The target is an archaeal thioredoxin-like fold domain-containing protein.

Target sequence: MHNAKISSHRLPHVPHRLELFISNCPLCRKTRAMIELGKCAGCSFTIHDLSKNFYAVEELVKKYQIRSVPTLIIDGKIKIEGVPTFTFICDENLYRILEEKYAFNP

Starting nanobody sequence: QVQLVESGGGLVRTGGSLRLSCAASGSNSRIFGAKWYRQAPGLQREWIATIDSEDYVRYASSVEGRFTGSRENEETVYLYLNNLEPEDTAVYYCEVTIRGTYESYWGQGTQVTVSS

Predicted complex (target, then binder):
Amino acid sequence: MHNAKISSHRLPHVPHRLELFISNCPLCRKTRAMIELGKCAGCSFTIHDLSKNFYAVEELVKKYQIRSVPTLIIDGKIKIEGVPTFTFICDENLYRILEEKYAFNP
Amino acid sequence: QVQLVESGGGLVRTGGSLRLSCAASGSNSRIFGAKWYRQAPGLQREWIATIDSEDYVRYASSVEGRFTGSRENEETVYLYLNNLEPEDTAVYYCEVTIRGTYESYWGQGTQVTVSS
């Protein structure tokens, strides 16, 4: 029986702020599930449900120029419209790729 | 309409191993992804592992290297608990998300007790 070794996972995890804009739609439920499964433990995840609390989210919808649901905003600077076509995982390389591909200026 | 059956808990000595099982049944019981949690008396529920829709598995630092999650098939996931310590004593829960509806379901919990 081998002794347990110190994990080789020493990479720092940057906490990310995730905001998902949704309504009552099946694609929104799928997208929420994908993010819940893939996000890091230290990330915040906020749901903005336009069907239940529209007045409360209206200013954010304007700020981020939300044109459709589901739409995911990461760190206020990455915007992903629709169901992600990639595997959402807790990996800083993913976030670098997403910033390169989906960056936006609010 | 989806039922979860958790099993595999029990009493084990320090250094021992257990395999926890979480099986979904009912119509349309295909697992999209699953999470494992545990809760010791008087403590907050702790996330310990996630098996995503692509079978990548992530672990909390407290269990990484000792616990292994896997998907057996579309209806069943496992959590292998190795090198158990008394501080691993807790009720272990699975939460599964069902493909299609993407609704989540919780198991009833299974007790793991590690004696010194």
């Amino acid at each position: 029986m081998h002794n347990a070794k110190i994990s080789s996972h020493r990479l720092p995890h940057v906490p990310h702020r995730l905001e998902l804009f949704i309504s009552n739609c099946p694609l929104c439920r799928k997208t929420r599930a994908m993010i819940e499964l893939g996000k890091c433990a230290g990330c915040s995840f906020t749901i903005h449900d336009l069907s239940k609390n529209f007045y409360a989210v209206e200013e954010l919808v304007k700020k981020y120029q939300i044109r459709s649901v589901p739409t995911l905003i990461i760190d206020g600077k990455i915007k992903i419209e629709g169901v992600p076509t990639f595997t959402f995982i807790c990996d800083e390389n993913l976030y670098r790729i997403l910033e390169e591909k989906y960056a936006f200026n609010p | 309409q989806v039922q979860l059956v958790e099993s595999g808990g029990g009493l084990v000595r320090t250094g021992g191993s257990l395999r926890l099982s979480c099986a979904a049944s009912g119509s349309n019981s295909r697992i999209f992804g699953a999470k494992w949690y545990r809760q010791a008396p008087g403590l907050q529920r702790e996330w310990i592992a996630t098996i995503d829709s692509e079978d990548y598995v992530r672990y909390a630092s407290s269990v990484e290297g000792r616990f292994t999650g896997s998907r057996e098939n579309e209806e069943t996931v496992y959590l292998y608990l190795n090198n158990l310590e008394p501080e691993d004593t807790a009720v272990y829960y699975c939460e599964v998300t069902i493909r299609g509806t993407y609704e989540s379901y919780w198991g009833q919990g299974t007790q793991v007790t590690v004696s010194s």

All structures and effects on binding described here were computed, and none has been tested experimentally.

## Y102E

When Y102E was introduced into CDR3, the predicted verdict for binding was impairment. The tyrosine had rested against R29, K30 and A33 on a target helix, and the glutamate reached the same residues in a shifted pose. Despite the basic neighbors, no salt bridge appeared, so the mutation probably gave up a broad aromatic surface for little return. The starting design remained the current lead.

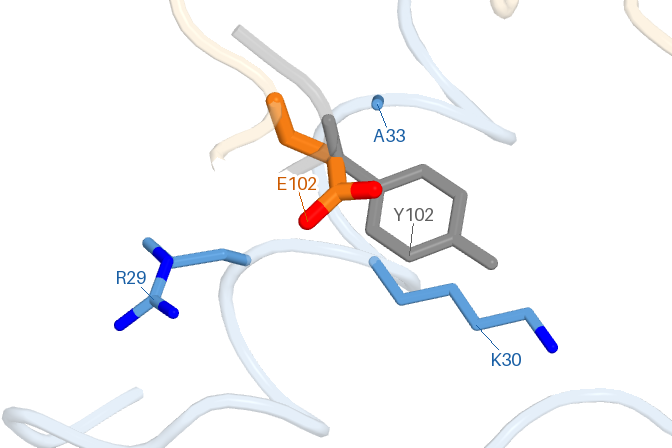
Y102E is shown with the old side chain in gray, the new one in orange and target residues R29, K30 and A33 in blue. Dashes in these pictures mark polar contacts in a single prediction; the text counts only contacts that most of the models share.

## S53P

The S53P variant was predicted to bind more avidly than the current lead. This CDR2 serine had only grazed target L37, whereas proline settled against it. The pose shifted, and binder E54 lost its contact with target T87. A nonpolar ring suits a leucine neighbor, and proline may also have stiffened the loop. S53P was carried forward.

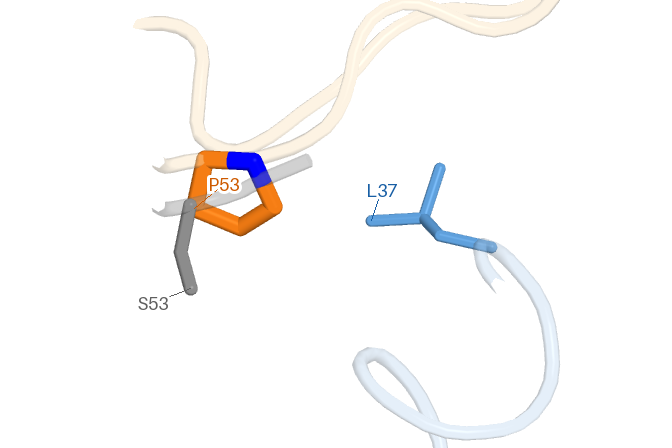
S53P is shown beside target L37.

## A34F

Binding was evaluated for A34F, which hurt it severely in the prediction. The CDR1 alanine had made only marginal contact with target L37, and with phenylalanine no reliable complex emerged. So slight a contact does not explain the loss, though the ring may have crowded the nanobody's own structure.

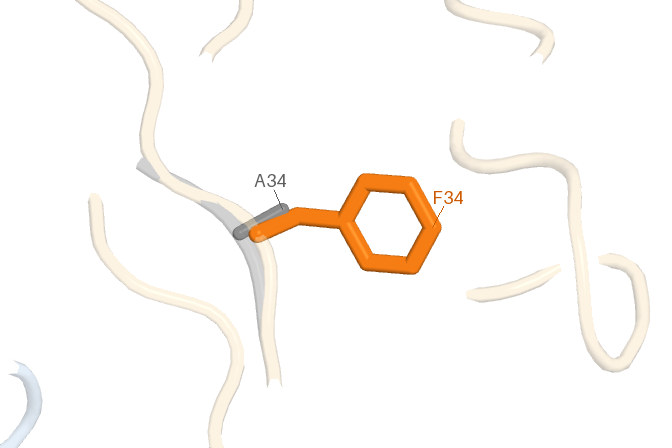
A34F is laid onto the earlier pose, with no target residue close enough to be drawn.

## Y102R

Against the target, the Y102R variant was predicted to perform far worse than the current lead. Tyrosine's contacts with target R29, K30 and A33 gave way to a model with no dependable placement. Repulsion from the basic residues may have contributed, but since glutamate had also done worse, the shared problem was probably loss of the uncharged ring.

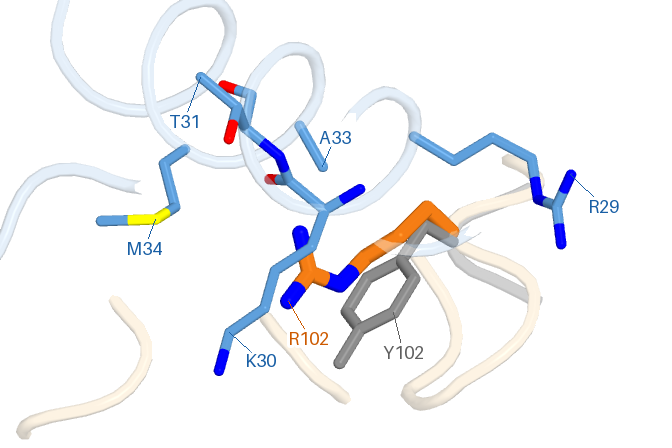
Y102R is laid onto the earlier pose near target R29, K30, T31, A33 and M34.

## F32I

With F32I in CDR1, the computed verdict was severe impairment. Phenylalanine had spanned target K30, A33, M34 and L37, a largely nonpolar stretch of helix, and the isoleucine variant could not be positioned with confidence. Hydrophobicity alone was apparently insufficient, perhaps because a shorter, branched side chain could not cover the same surface.

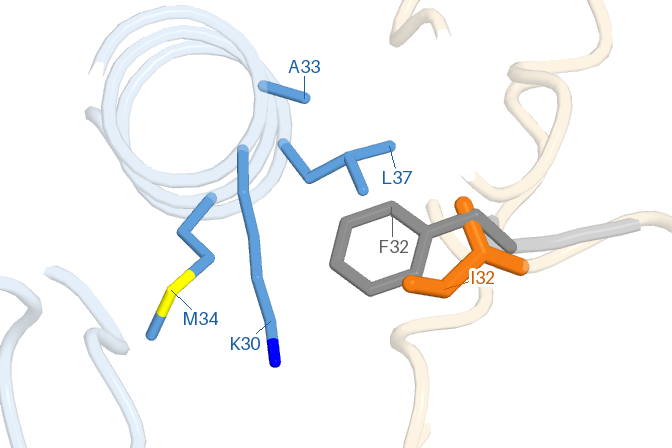
F32I is laid onto the earlier pose near target K30, A33, M34 and L37.

## R58F

The R58F variant was expected to bind about as well as the current lead. The CDR2 arginine had only skimmed target L37, G38, K39 and I89. In a shifted pose, phenylalanine leaned on I89, and binder framework residue E64 met target S7. The new hydrophobic contact brought no clear net benefit, and the mutation was not kept.

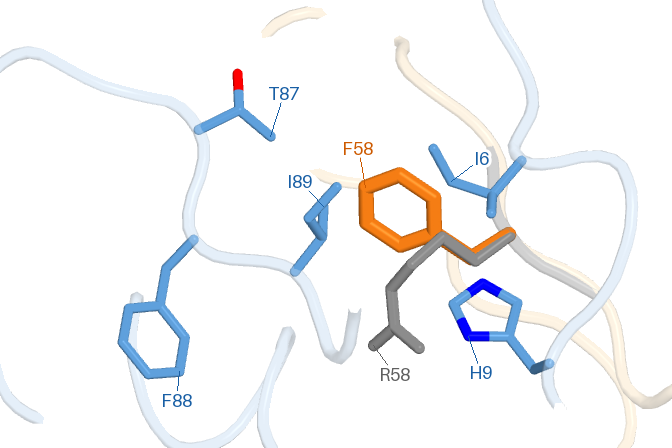
R58F is shown near target I6, H9, T87, F88 and I89, with the old binder laid onto the new pose.

## R58Q

Binding was evaluated for R58Q, which helped it in the model. Where arginine had made only glancing contacts, glutamine hydrogen-bonded to the backbone of target K39 and A41 and lay against C40 and C90. As the pose shifted, binder W47 met target A41 and binder E54 regained target T87. Binder K35 exchanged its hydrogen bond to the backbone of target E36 for a salt bridge with that residue.

A neutral amide can both donate and accept hydrogen bonds, which probably suited this exposed backbone better than a long cation or a nonpolar ring. R58Q joined S53P in the current lead.

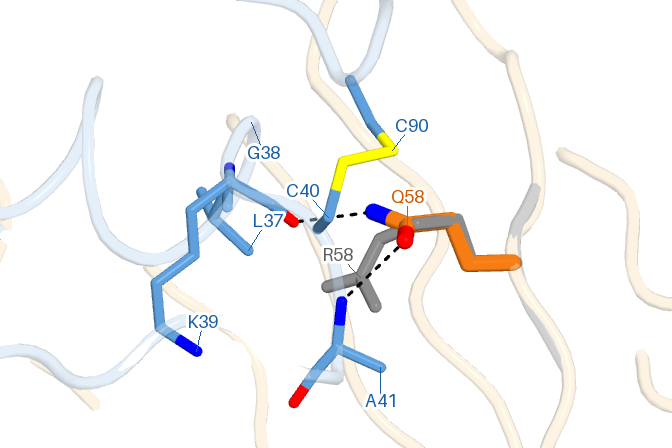
R58Q is shown near target L37, G38, K39, C40, A41 and C90, with the old binder laid onto the new pose.

## T97L

Against the target, the T97L variant performed far worse than the current lead in the prediction. The CDR3 threonine had sat at the fringe of target A33 and L37. Leucine made firmer contact with A33, but the pose moved and binder Q58 lost its hydrogen bonds to the backbone of target K39 and A41. A local gain thus seemed to come at the expense of the fit elsewhere.

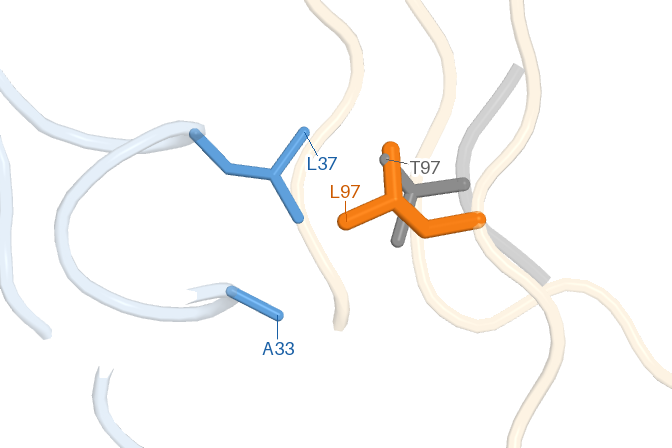
T97L is shown beside target A33 and L37.

## G33L

When G33L was introduced into CDR1, the modeled verdict was a large impairment. Glycine had just brushed target L37, and the leucine variant yielded no trustworthy binding arrangement. There may have been no room for a side chain so near the helix, or the loop may have needed glycine's backbone freedom.

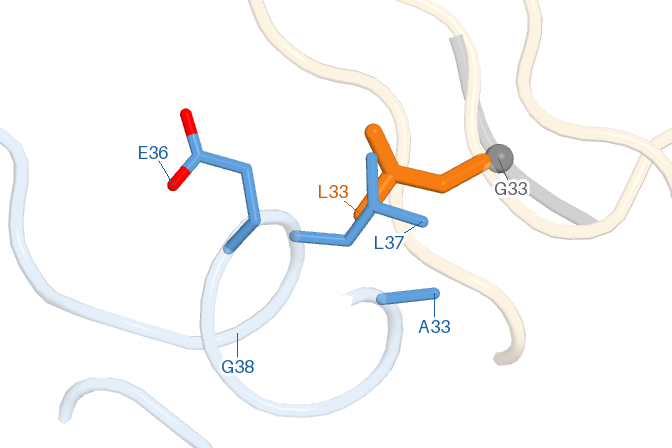
G33L is laid onto the earlier pose near target A33, E36, L37 and G38.

## Y56R

The Y56R variant was predicted to bind about as well as the current lead. The CDR2 tyrosine had lain against target R10, while arginine lay against target I89 in a shifted pose. Binder Q58 lost its hydrogen bond to the backbone of target A41. The tyrosine contact appeared replaceable, but the exchange offered no advantage and was not kept.

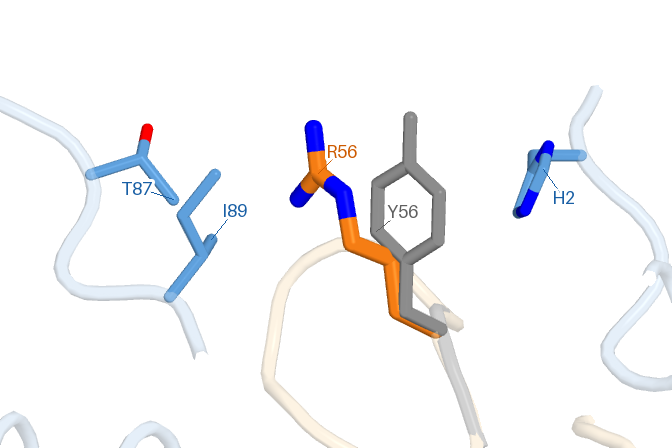
Y56R is shown near target H2, T87 and I89, with the old binder laid onto the new pose.

## I51F

Binding was evaluated for I51F, which was computed to hurt it badly. This CDR2 isoleucine had hardly contacted target L37, yet its replacement left no credible pose. The contacts did not account for this. The position usually faces into a nanobody's core, where a larger ring could have disturbed the support for CDR2.

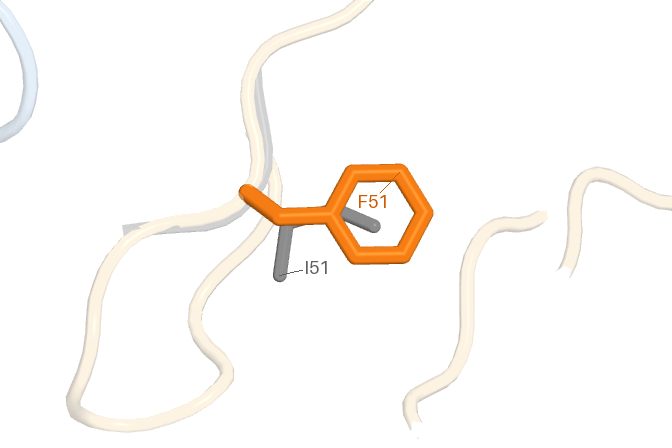
I51F is laid onto the earlier pose, with no target residue near enough to be drawn.

## T50R

Against the target, the T50R variant was predicted to fare far worse than the current lead. The CDR2 threonine had rested on target L37. Arginine kept that contact and hydrogen-bonded to the backbone of target E36, L37 and K39, but brought its positive charge close to K39.

In the shifted pose, binder Q58 gained a bond to the backbone of target G38 while losing its bond to A41 and its contact with C90, and binder Y102 left target A33. Repulsion and displacement probably outweighed the new hydrogen bonds.

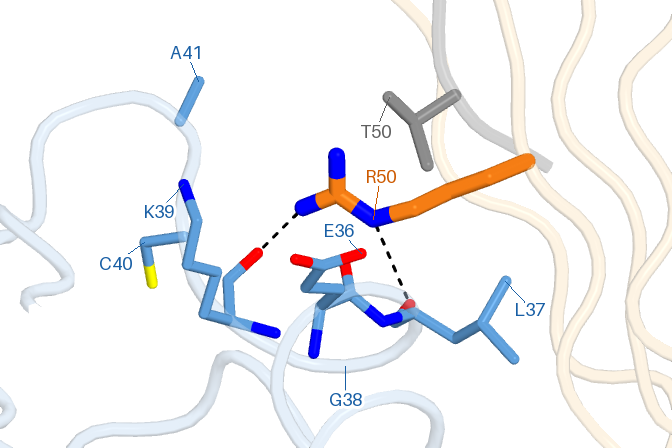
T50R is shown beside target E36, L37, G38, K39, C40 and A41.

## Y56W

With Y56W, the predicted verdict for binding was impairment. Tyrosine's contact with target R10 was replaced by tryptophan contacts with target A4, K5, I6 and T87, and the pose shifted. Binder F32 picked up target K30 and binder Q58 picked up target I89, while binder W47 and E54 lost target A41 and T87, respectively. Binder K35 traded its salt bridge with target E36 for a backbone hydrogen bond.

These mixed changes gave no single explanation. Since arginine had been tolerated here, the bulky, rigid indole may simply have been harder to accommodate.

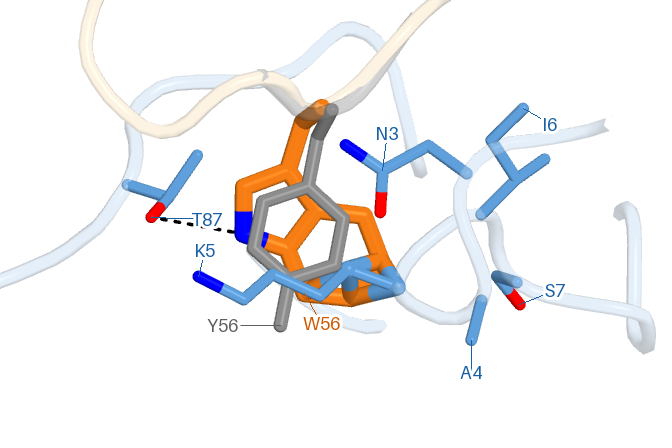
Y56W is shown near target N3, A4, K5, I6, S7 and T87, with the old binder laid onto the new pose.

## T97P

The T97P variant was expected to bind far less avidly than the current lead. Threonine had made only light contact with target A33 and L37, and with proline the model found no convincing pose. Proline removes a backbone hydrogen-bond donor and may have distorted the base of CDR3. Together with T97L, this suggested that threonine mattered for local shape more than for direct contact.

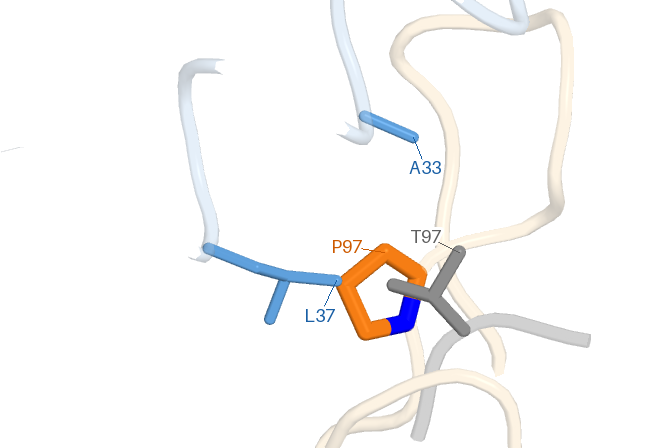
T97P is laid onto the earlier pose near target A33 and L37.

## D52L

Binding was evaluated for D52L, which was predicted to help. The CDR2 aspartate had formed a salt bridge with target R10. In a shifted pose, leucine instead nestled against target L37, T87 and I89, linking the helix to the neighboring loop. Covering this largely nonpolar patch was probably worth more than the lost ion pair.

Binder F32 gained target K30, and binder W47 lost target A41. Binder Q58 acquired a hydrogen bond to the backbone of target C90 and lost the one to K39, while binder K35 swapped its salt bridge with target E36 for a backbone bond. D52L was carried forward with S53P and R58Q.

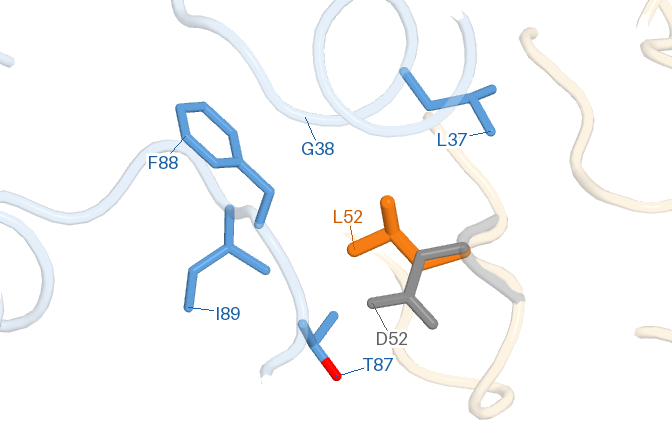
D52L is shown near target L37, G38, T87, F88 and I89, with the old binder laid onto the new pose.

## A34P

Against the target, the A34P variant performed far worse than the current lead in the model. Alanine had been only marginally in touch with target L37, and the proline variant had no well-defined pose. As with phenylalanine, the cause was plausibly structural, since proline could have disrupted the strand carrying binder K35.

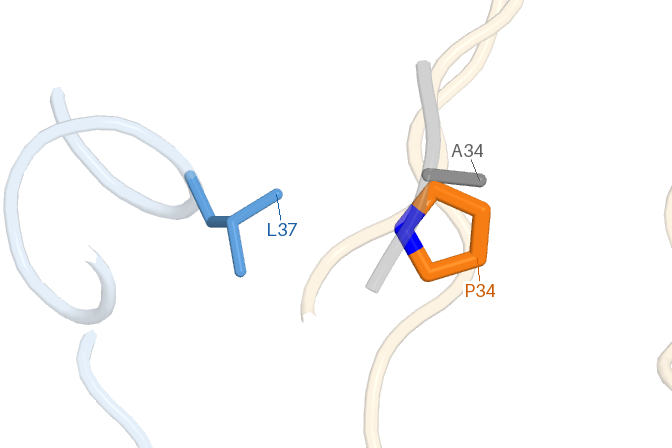
A34P is laid onto the earlier pose near target L37.

## F32R

When F32R was introduced, the computed verdict was severe impairment. Phenylalanine had covered target K30, A33, M34 and L37, whereas the arginine variant could not be placed reliably. A charged group is a poor match for this mostly nonpolar surface beside a lysine. The similar result with isoleucine pointed to a need for the aromatic ring itself.

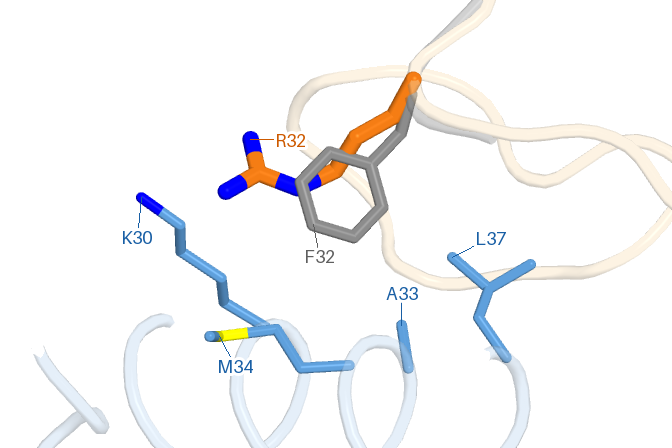
F32R is laid onto the earlier pose near target K30, A33, M34 and L37.

## The final design and what the target favors

The best design overall combined D52L, S53P and R58Q, all in CDR2. It was predicted to bind far better than the starting nanobody, although its modeled interface was only moderately confident.

Final sequence: QVQLVESGGGLVRTGGSLRLSCAASGSNSRIFGAKWYRQAPGLQREWIATILPEDYVQYASSVEGRFTGSRENEETVYLYLNNLEPEDTAVYYCEVTIRGTYESYWGQGTQVTVSS

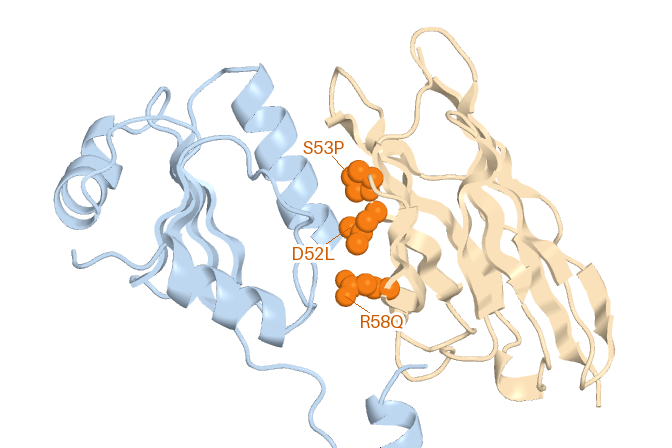
The whole final complex is shown with the target in pale blue, the binder in pale orange and the side chains that differ from the start as orange spheres.

The predictions favored covering the target helix from R29 to L37 while also reaching the loop from T87 to C90. On the helix, they favored aromatic rings at binder F32 and Y102, with compact T50 and hydrophobic L52 against target L37. L52 also reached target T87 and I89. Proline was preferred to serine at binder position 53, although it was not among the final model's main contacts.

Polar groups completed the modeled interface. The neutral amide of binder Q58 bonded to the backbone of target C90 and lay against I89, binder K35 bonded to the backbone of target E36, and binder E54 bonded to target T87. K35 and E54 were never mutated, so their importance remained untested.

The predictions argued against replacing either aromatic ring with the aliphatic or charged residues tried, placing arginine at binder position 50 near target K39, or putting tryptophan at binder position 56. They also favored leaving binder G33, A34, I51 and T97 alone: these residues made little contact with the target, yet every bulkier or proline replacement tried there carried a large predicted cost.